Tuning an antibody Fv against a PTS family porter

The surface this antibody covers on its target, a PTS family porter from the Terrabacteria group, is a patchwork of loops, strands and helices. A histidine and several nonpolar side chains lie among aspartates and arginines.

Target sequence: MKRVEHILAALGGVDNVVSIEPCVTRLRCQVRNCEQVDEQALRRAGVHGVTVQGQSVQVIVGPDADLLASDLEDLWGEDHET

Starting antibody: VH: QVQLQESGPGLVKPSETLSLTCTVSGFSVSSFALHWVRQAPGKGLEWLGVITNSGRTYYNTPFTSRLTISVDTSKNQFSLKLSSVTAADTAVYYCARLEDDDDDHWGQGTLVTVSS VL: EIVLTQSPDFQSVTPKEKVTITCRASQSVYDLLHWYQQKPDQSPKLLIKHASTLVSGIPSRFSGSGSGTDFTLTINSLEAEDAATYYCQQQADFPPTFGQGTKLEIK

Structure prediction before any mutation:
């Protein structure tokens, strides 16, 4: 249960995350401040890899990306809908 | 116990639509990402597409205009439709449940032949 | 699309030999590289996941190694039932892809 909490915190928390979109094997995230992204914390949370390019962060999670995105949306949730 | 079973016609005429159903047991089709993979005779494995737990579909690039994957939760089934088939679509078709932290679950496969 | 290139395409081997099959990815797949065994008229069977993790129930003579772009499946002391076609697969980027396969035959 806490894995998705660790992932969200490693992305800089609720206030740093703009969007999270799954794509089969990856979470495609947009963040406000890439300096708040803690790559080592993401790896400790069990992700397979991380790429950071500007405000775009890809978290490589394997074939369960949509399931993880659903769980992250429940945590990150209502505060980020437009 | 997790099981997947492909079913459908073994023979399809060129230009028609190939239609297959995967019946699953031991889990709900709406709770997992469910994949289709095929293998032409004497050839390697080719990933076709997936329908995810959220109902989102992703198709391999060569099939985006011809492939439809859908789910029927009332029958606990998911299906594949491939339109405008040719002899190149002759293959064994597998349905599968693939997960990052668990073992794979594959159907036994069903041969579909495209022939006049 | 990530291309996986296996080597060799085919190998005829003597029982009890050590067999090595390689898989090279066109870009990093991290550790999201899996090995499958497929016997004639059977579904693929997962042997190794995440490059090196042996799946429960798979004999310990199978092992995997590598990360990033270069991966190896090793069969220590080949047995007759190991005659099969072996595939690597990546699930690091869309679309998931398979290698072209390596067929092992027993002499």

All structures here are predictions, and every outcome is computed from them rather than measured. HC and LC mark the antibody's heavy and light chains, numbered sequentially along each chain, and residues without either label belong to the target. Each mutant is made from, and compared with, the best design so far, called the template.

What happens when HC Asp101 to Glu is paired with LC Tyr30 to Arg? The aspartate only grazes Arg3 and Asp64, while the tyrosine rests against His48, Gly49 and Ile60. Predicted affinity falls sharply, and the mutant cannot be placed reliably. Lost ring packing is a plausible cause, though the two replacements cannot be separated.

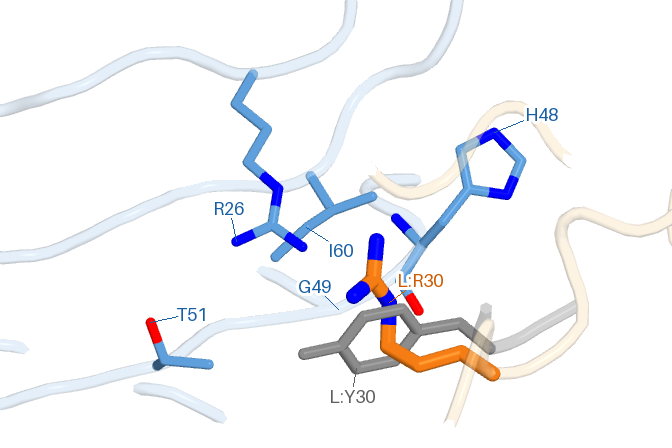
LC Tyr30 to Arg, overlaid on the template's pose near His48, Gly49 and Ile60, with the old side chain gray, the new one orange and target residues blue. Here and below, any dashes link polar atoms that lie close in one sampled model; the text goes by what most predictions agree on, which may be fewer bonds.

How does LC Ala92 to Val fare, where the alanine's backbone hydrogen-bonds to Thr25 and Arg26? The modelled interface deteriorates badly, leaving no trustworthy arrangement to inspect. A branched side chain may keep that backbone from approaching the target.

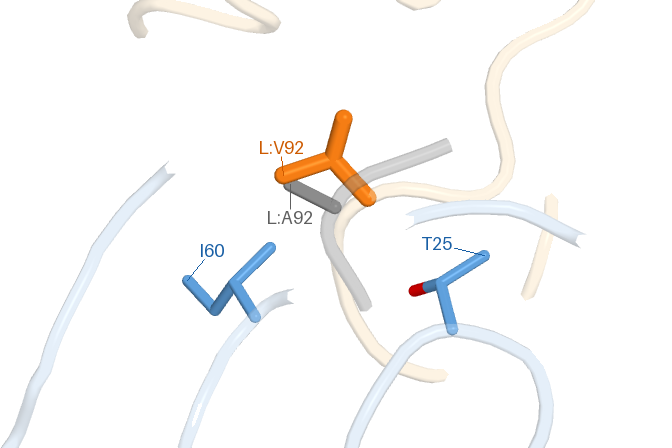
LC Ala92 to Val, beside Thr25 and Ile60.

LC Leu32 lies against His48 and Gly62, so what follows from changing it to Thr? Predicted affinity falls. The new contacts are uncertain, but a shorter, more polar residue probably fills this space less well.

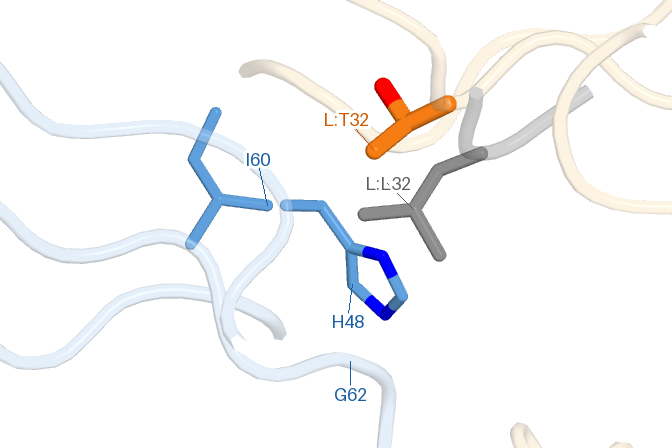
LC Leu32 to Thr, with His48, Ile60 and Gly62.

What about HC Tyr58 to Ile? The tyrosine covers Cys23 and Val24 and hydrogen-bonds to Asp66 and the Pro22 backbone. There is a large fall in predicted affinity, with no dependable placement. Isoleucine offers neither the flat ring nor the hydroxyl, and either could matter.

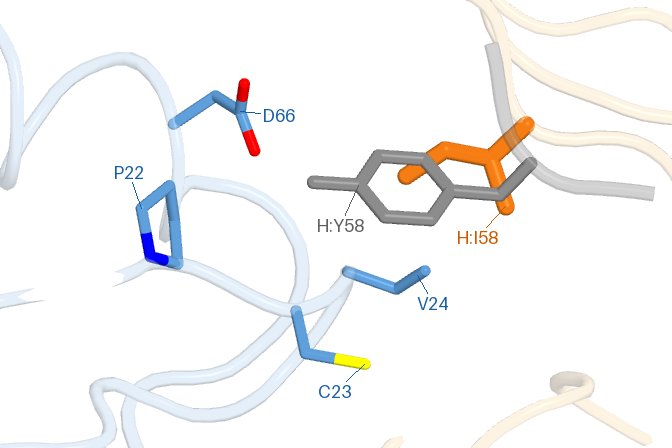
HC Tyr58 to Ile, near Pro22, Cys23, Val24 and Asp66.

What does HC Etc-free shortening, HC Glu99 to Asp, do together with LC Tyr30 to Asp? The glutamate skims Pro63 and Asp64, and the tyrosine covers the His48 patch. The modelled interface deteriorates severely and its geometry becomes unclear. A short, charged side chain seems a poor substitute for the ring, although the HC replacement may contribute.

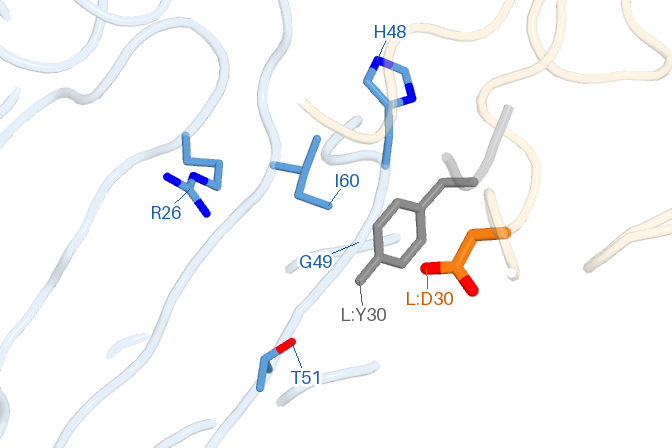
LC Tyr30 to Asp, facing His48, Gly49 and Ile60.

How do HC Asn53 to Ser and LC Asp31 to Asn work together? The original asparagine touches Leu67 and hydrogen-bonds to its backbone, and the aspartate hydrogen-bonds to His48. Predicted affinity drops steeply, without a credible docked structure. Shorter reach at one site or lost charge at the other could be responsible.

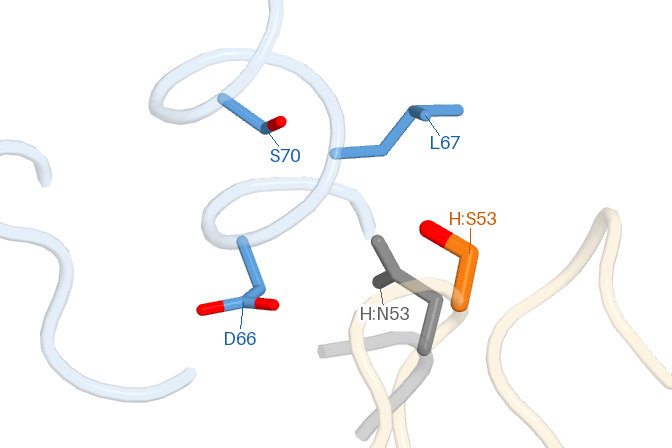
HC Asn53 to Ser, alongside Asp66, Leu67 and Ser70.

What comes of HC Glu99 to Ser with HC Asp101 to His? Both acids brush Asp64, the first also grazing Pro63 and the second Arg3. The modelled interface improves, and this mutant becomes the template. The serine hydrogen-bonds to Asp64 and the histidine to Arg3, while HC Arg56 now meets Pro22. Removing negative charge near Asp64 probably helps too, but the credit belongs to the pair.

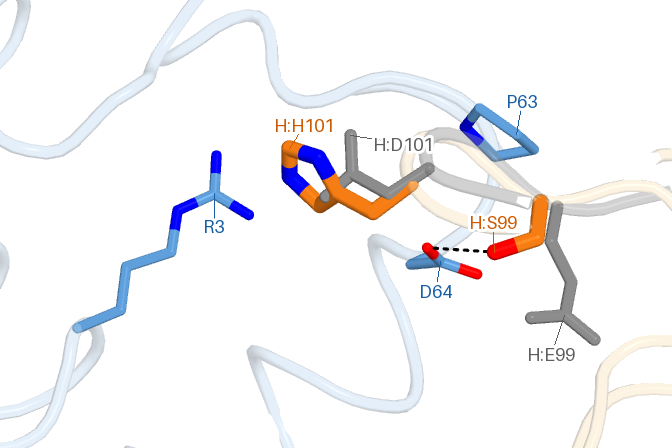
HC Glu99 to Ser and HC Asp101 to His, with Arg3, Pro63 and Asp64.

HC Phe32 has no steady contact with the target, so what does changing it to Ile do? Predicted affinity rises, and the replacement is kept. The isoleucine only just reaches Asp64, but HC Arg56 gains a salt bridge to Asp66. The benefit may be indirect, through the way neighbouring loops settle.

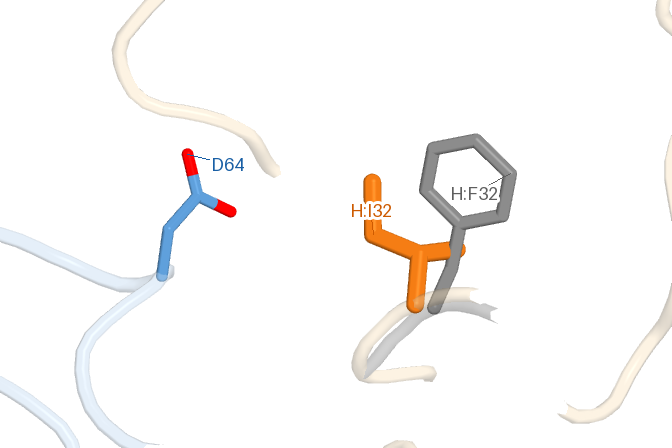
HC Phe32 to Ile, near Asp64.

Can LC Tyr30 to Leu supply the tyrosine's packing against His48, Gly49 and Ile60? Predicted affinity falls a long way, and no reliable arrangement emerges. This replacement stands alone and is nonpolar, suggesting that the patch needs something of tyrosine's size and shape.

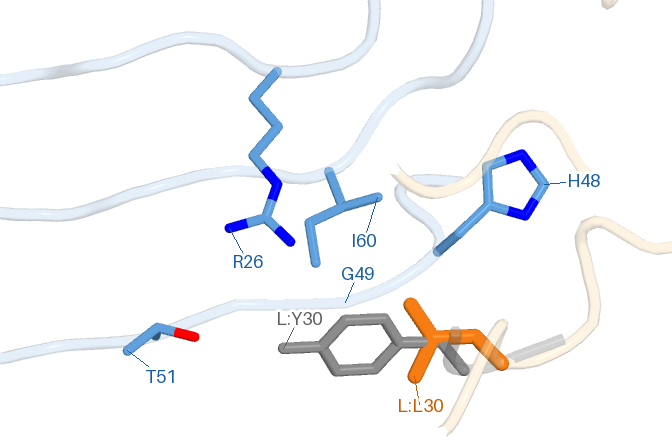
LC Tyr30 to Leu, beside His48, Gly49 and Ile60.

And HC Tyr58 to Val, where the tyrosine spans Pro22, Cys23, Val24 and Asp66? The modelled interface deteriorates greatly. Valine retains only Val24, HC Ser54 loses its hydrogen bond to Asp66, and HC Arg56 leaves Pro22. As with isoleucine, a compact branched residue apparently lacks the necessary reach.

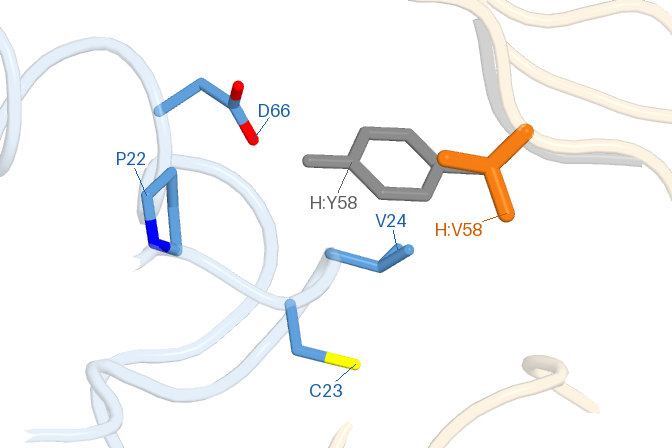
HC Tyr58 to Val, with Pro22, Cys23, Val24 and Asp66.

LC Pro96 sits against Val24; what if it becomes Met? The modelled interface improves, so methionine joins the template. It lies against Pro63, while LC Phe94 gains contact with Thr25, HC Asp100 forms a salt bridge to Arg3, and HC His101 leans on that arginine. A longer, flexible side chain may seat the antibody better, outweighing lost hydrogen bonds from HC Asn53 to Ser70 and HC Tyr58 to the Pro22 backbone.

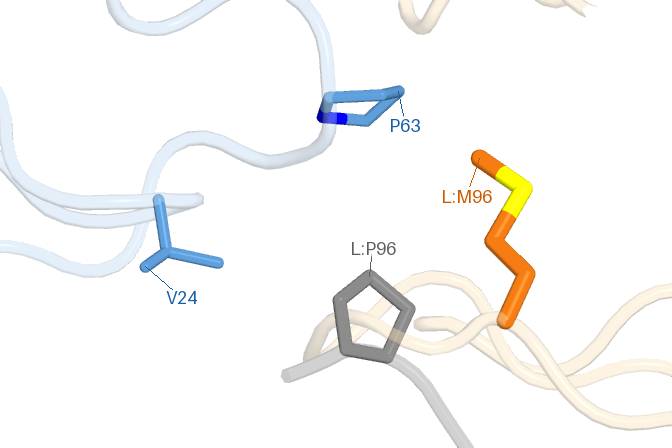
LC Pro96 to Met, near Val24 and Pro63.

What is the effect of HC Ala33 to Val, where alanine lightly touches Pro63 and Asp64? Predicted affinity is about the same, and the template keeps alanine. Valine adds a faint touch on Leu67, and HC Asn53 regains its bond to Ser70, but LC Tyr30 slips off Gly49. These shifts may cancel.

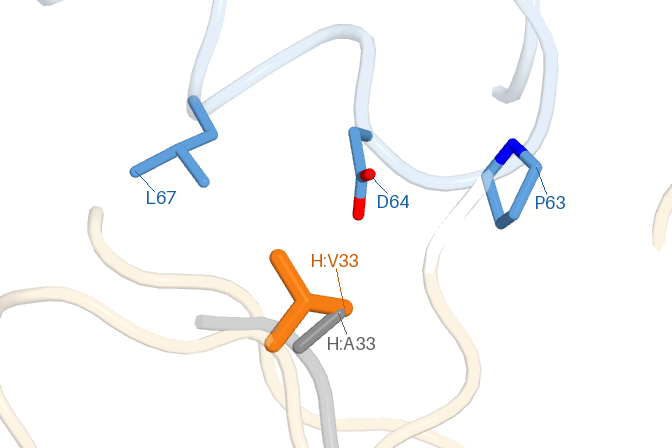
HC Ala33 to Val, with Pro63, Asp64 and Leu67.

How does LC Leu32 to Phe turn out, with the leucine resting on His48? The modelled interface deteriorates sharply. The ring reaches His48, Ile60, Val61 and Gly62, yet HC Asp100, HC His101 and LC Phe94 lose packing against His48, Arg3 and Pro63 respectively. Extra bulk here seems to unseat contacts elsewhere.

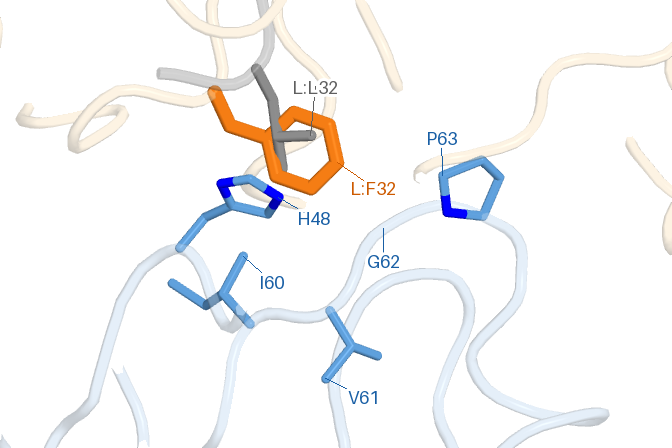
LC Leu32 to Phe, among His48, Ile60, Val61 and Gly62.

What does LC Asp93 to Ser do, given that the aspartate now only skirts Val24, Thr25 and Arg26? Predicted affinity falls. Serine grazes just Thr25, and such faint contacts explain little. The aspartate forms a salt bridge with Arg26 in the starting design, so its charge may still help at a distance.

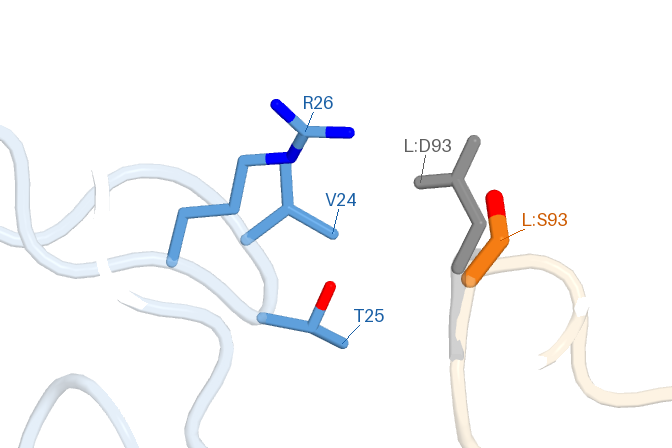
LC Asp93 to Ser, beside Val24, Thr25 and Arg26.

What of HC Ala33 to Trp, at the alanine bordering Pro63 and Asp64? A steep fall in predicted affinity follows, and the antibody's position is uncertain. A space that tolerates valine is probably too tight for tryptophan.

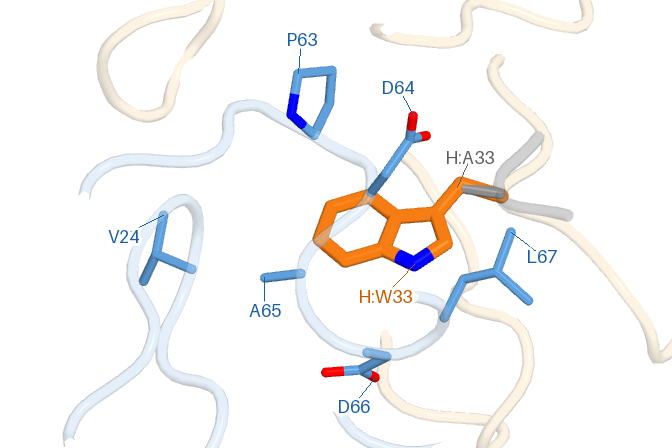
HC Ala33 to Trp, near Pro63, Asp64, Asp66 and Leu67.

How does the His48 contact of LC Leu32 respond to replacement by Ser? The modelled interface deteriorates greatly. Serine still touches His48, so the contacts do not explain the drop, though reduced nonpolar bulk would also fit the threonine result.

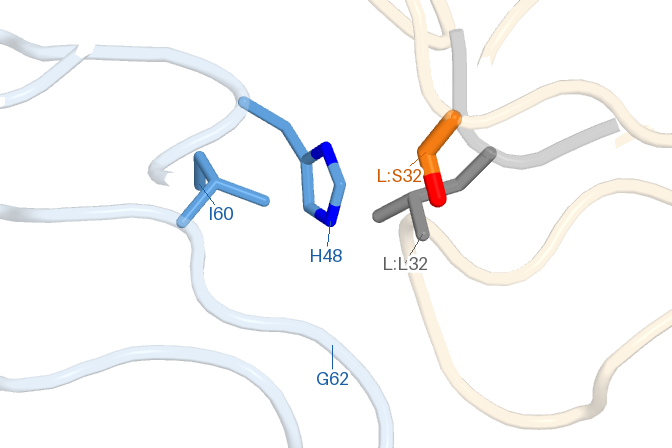
LC Leu32 to Ser, with His48, Ile60 and Gly62.

HC Asn53 lies along Asp66 and Leu67, hydrogen-bonding to the latter's backbone; what happens if it becomes Phe? Predicted affinity falls. The ring covers Asp66, Leu67 and Ser70 and new backbone hydrogen bonds form, but the bond to Leu67 disappears. So do the HC Arg56 salt bridge to Asp66 and the HC Asp100 backbone bond to Asp64, losses that likely outweigh the gains.

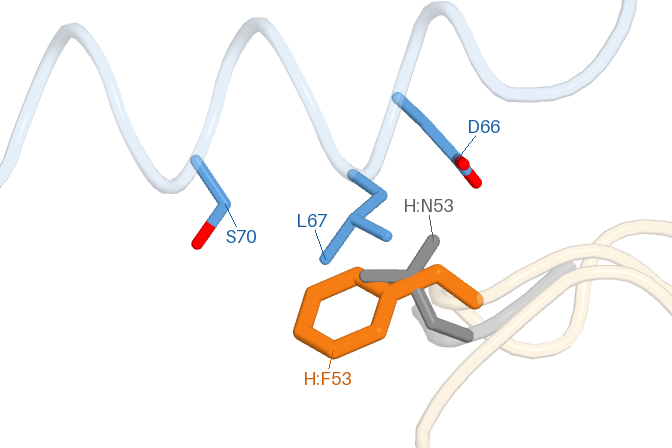
HC Asn53 to Phe, alongside Asp66, Leu67 and Ser70.

What results from HC Ser99 to Asp with LC Leu32 to Gly? The serine hydrogen-bonds to Asp64, and the leucine presses against His48. The modelled interface deteriorates severely. The new aspartate puts negative charge beside Asp64, glycine scarcely reaches His48, and HC Asp100 and HC His101 lose contacts. Repulsion and lost packing may both contribute.

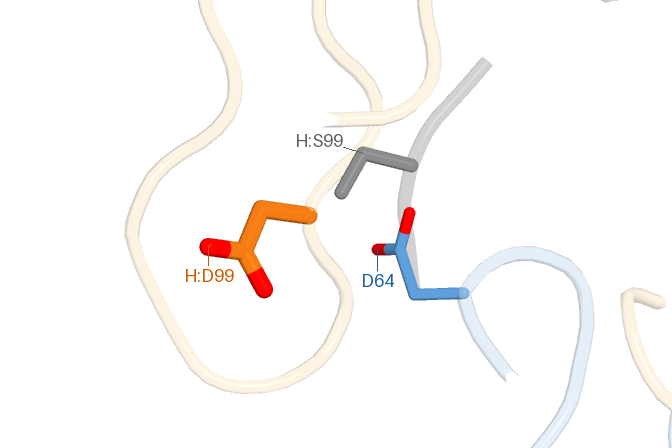
HC Ser99 to Asp, next to Asp64.

The best design carries HC Phe32 to Ile, HC Glu99 to Ser, HC Asp101 to His and LC Pro96 to Met. Its predicted affinity is far above that of the start, and its interface is modelled with moderate confidence.

Best design: VH: QVQLQESGPGLVKPSETLSLTCTVSGFSVSSIALHWVRQAPGKGLEWLGVITNSGRTYYNTPFTSRLTISVDTSKNQFSLKLSSVTAADTAVYYCARLSDHDDDHWGQGTLVTVSS VL: EIVLTQSPDFQSVTPKEKVTITCRASQSVYDLLHWYQQKPDQSPKLLIKHASTLVSGIPSRFSGSGSGTDFTLTINSLEAEDAATYYCQQQADFPMTFGQGTKLEIK

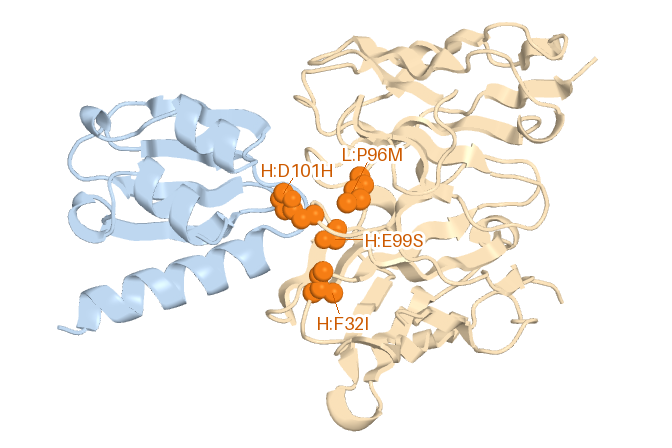
The whole complex, with the target pale blue, the antibody pale orange and side chains that differ from the start as orange spheres.

Against this target, the predictions favor tyrosine at LC 30 over His48, Gly49 and Ile60, and at HC 58 against Val24. They favor a medium nonpolar leucine at LC 32, a small alanine at LC 92, and methionine at LC 96, which joins LC Gln91 and LC Phe94 around Pro63.

Around that packing, the preferred model uses polar partners: HC Thr52, Ser54 and Arg56 for the target's Asp66, HC Asn53 for the Leu67 backbone, and LC Asp31 and HC Asp100 for His48. HC Ser99 and HC His101 are favored as a pair facing Asp64 and Arg3, as is an acid at LC 93 near Arg26. The predictions argue against trading either tyrosine for a smaller aliphatic residue, shrinking or enlarging LC Leu32, and placing a very bulky residue at HC 33. With less certainty, they also disfavor an acid at HC 99 beside Asp64.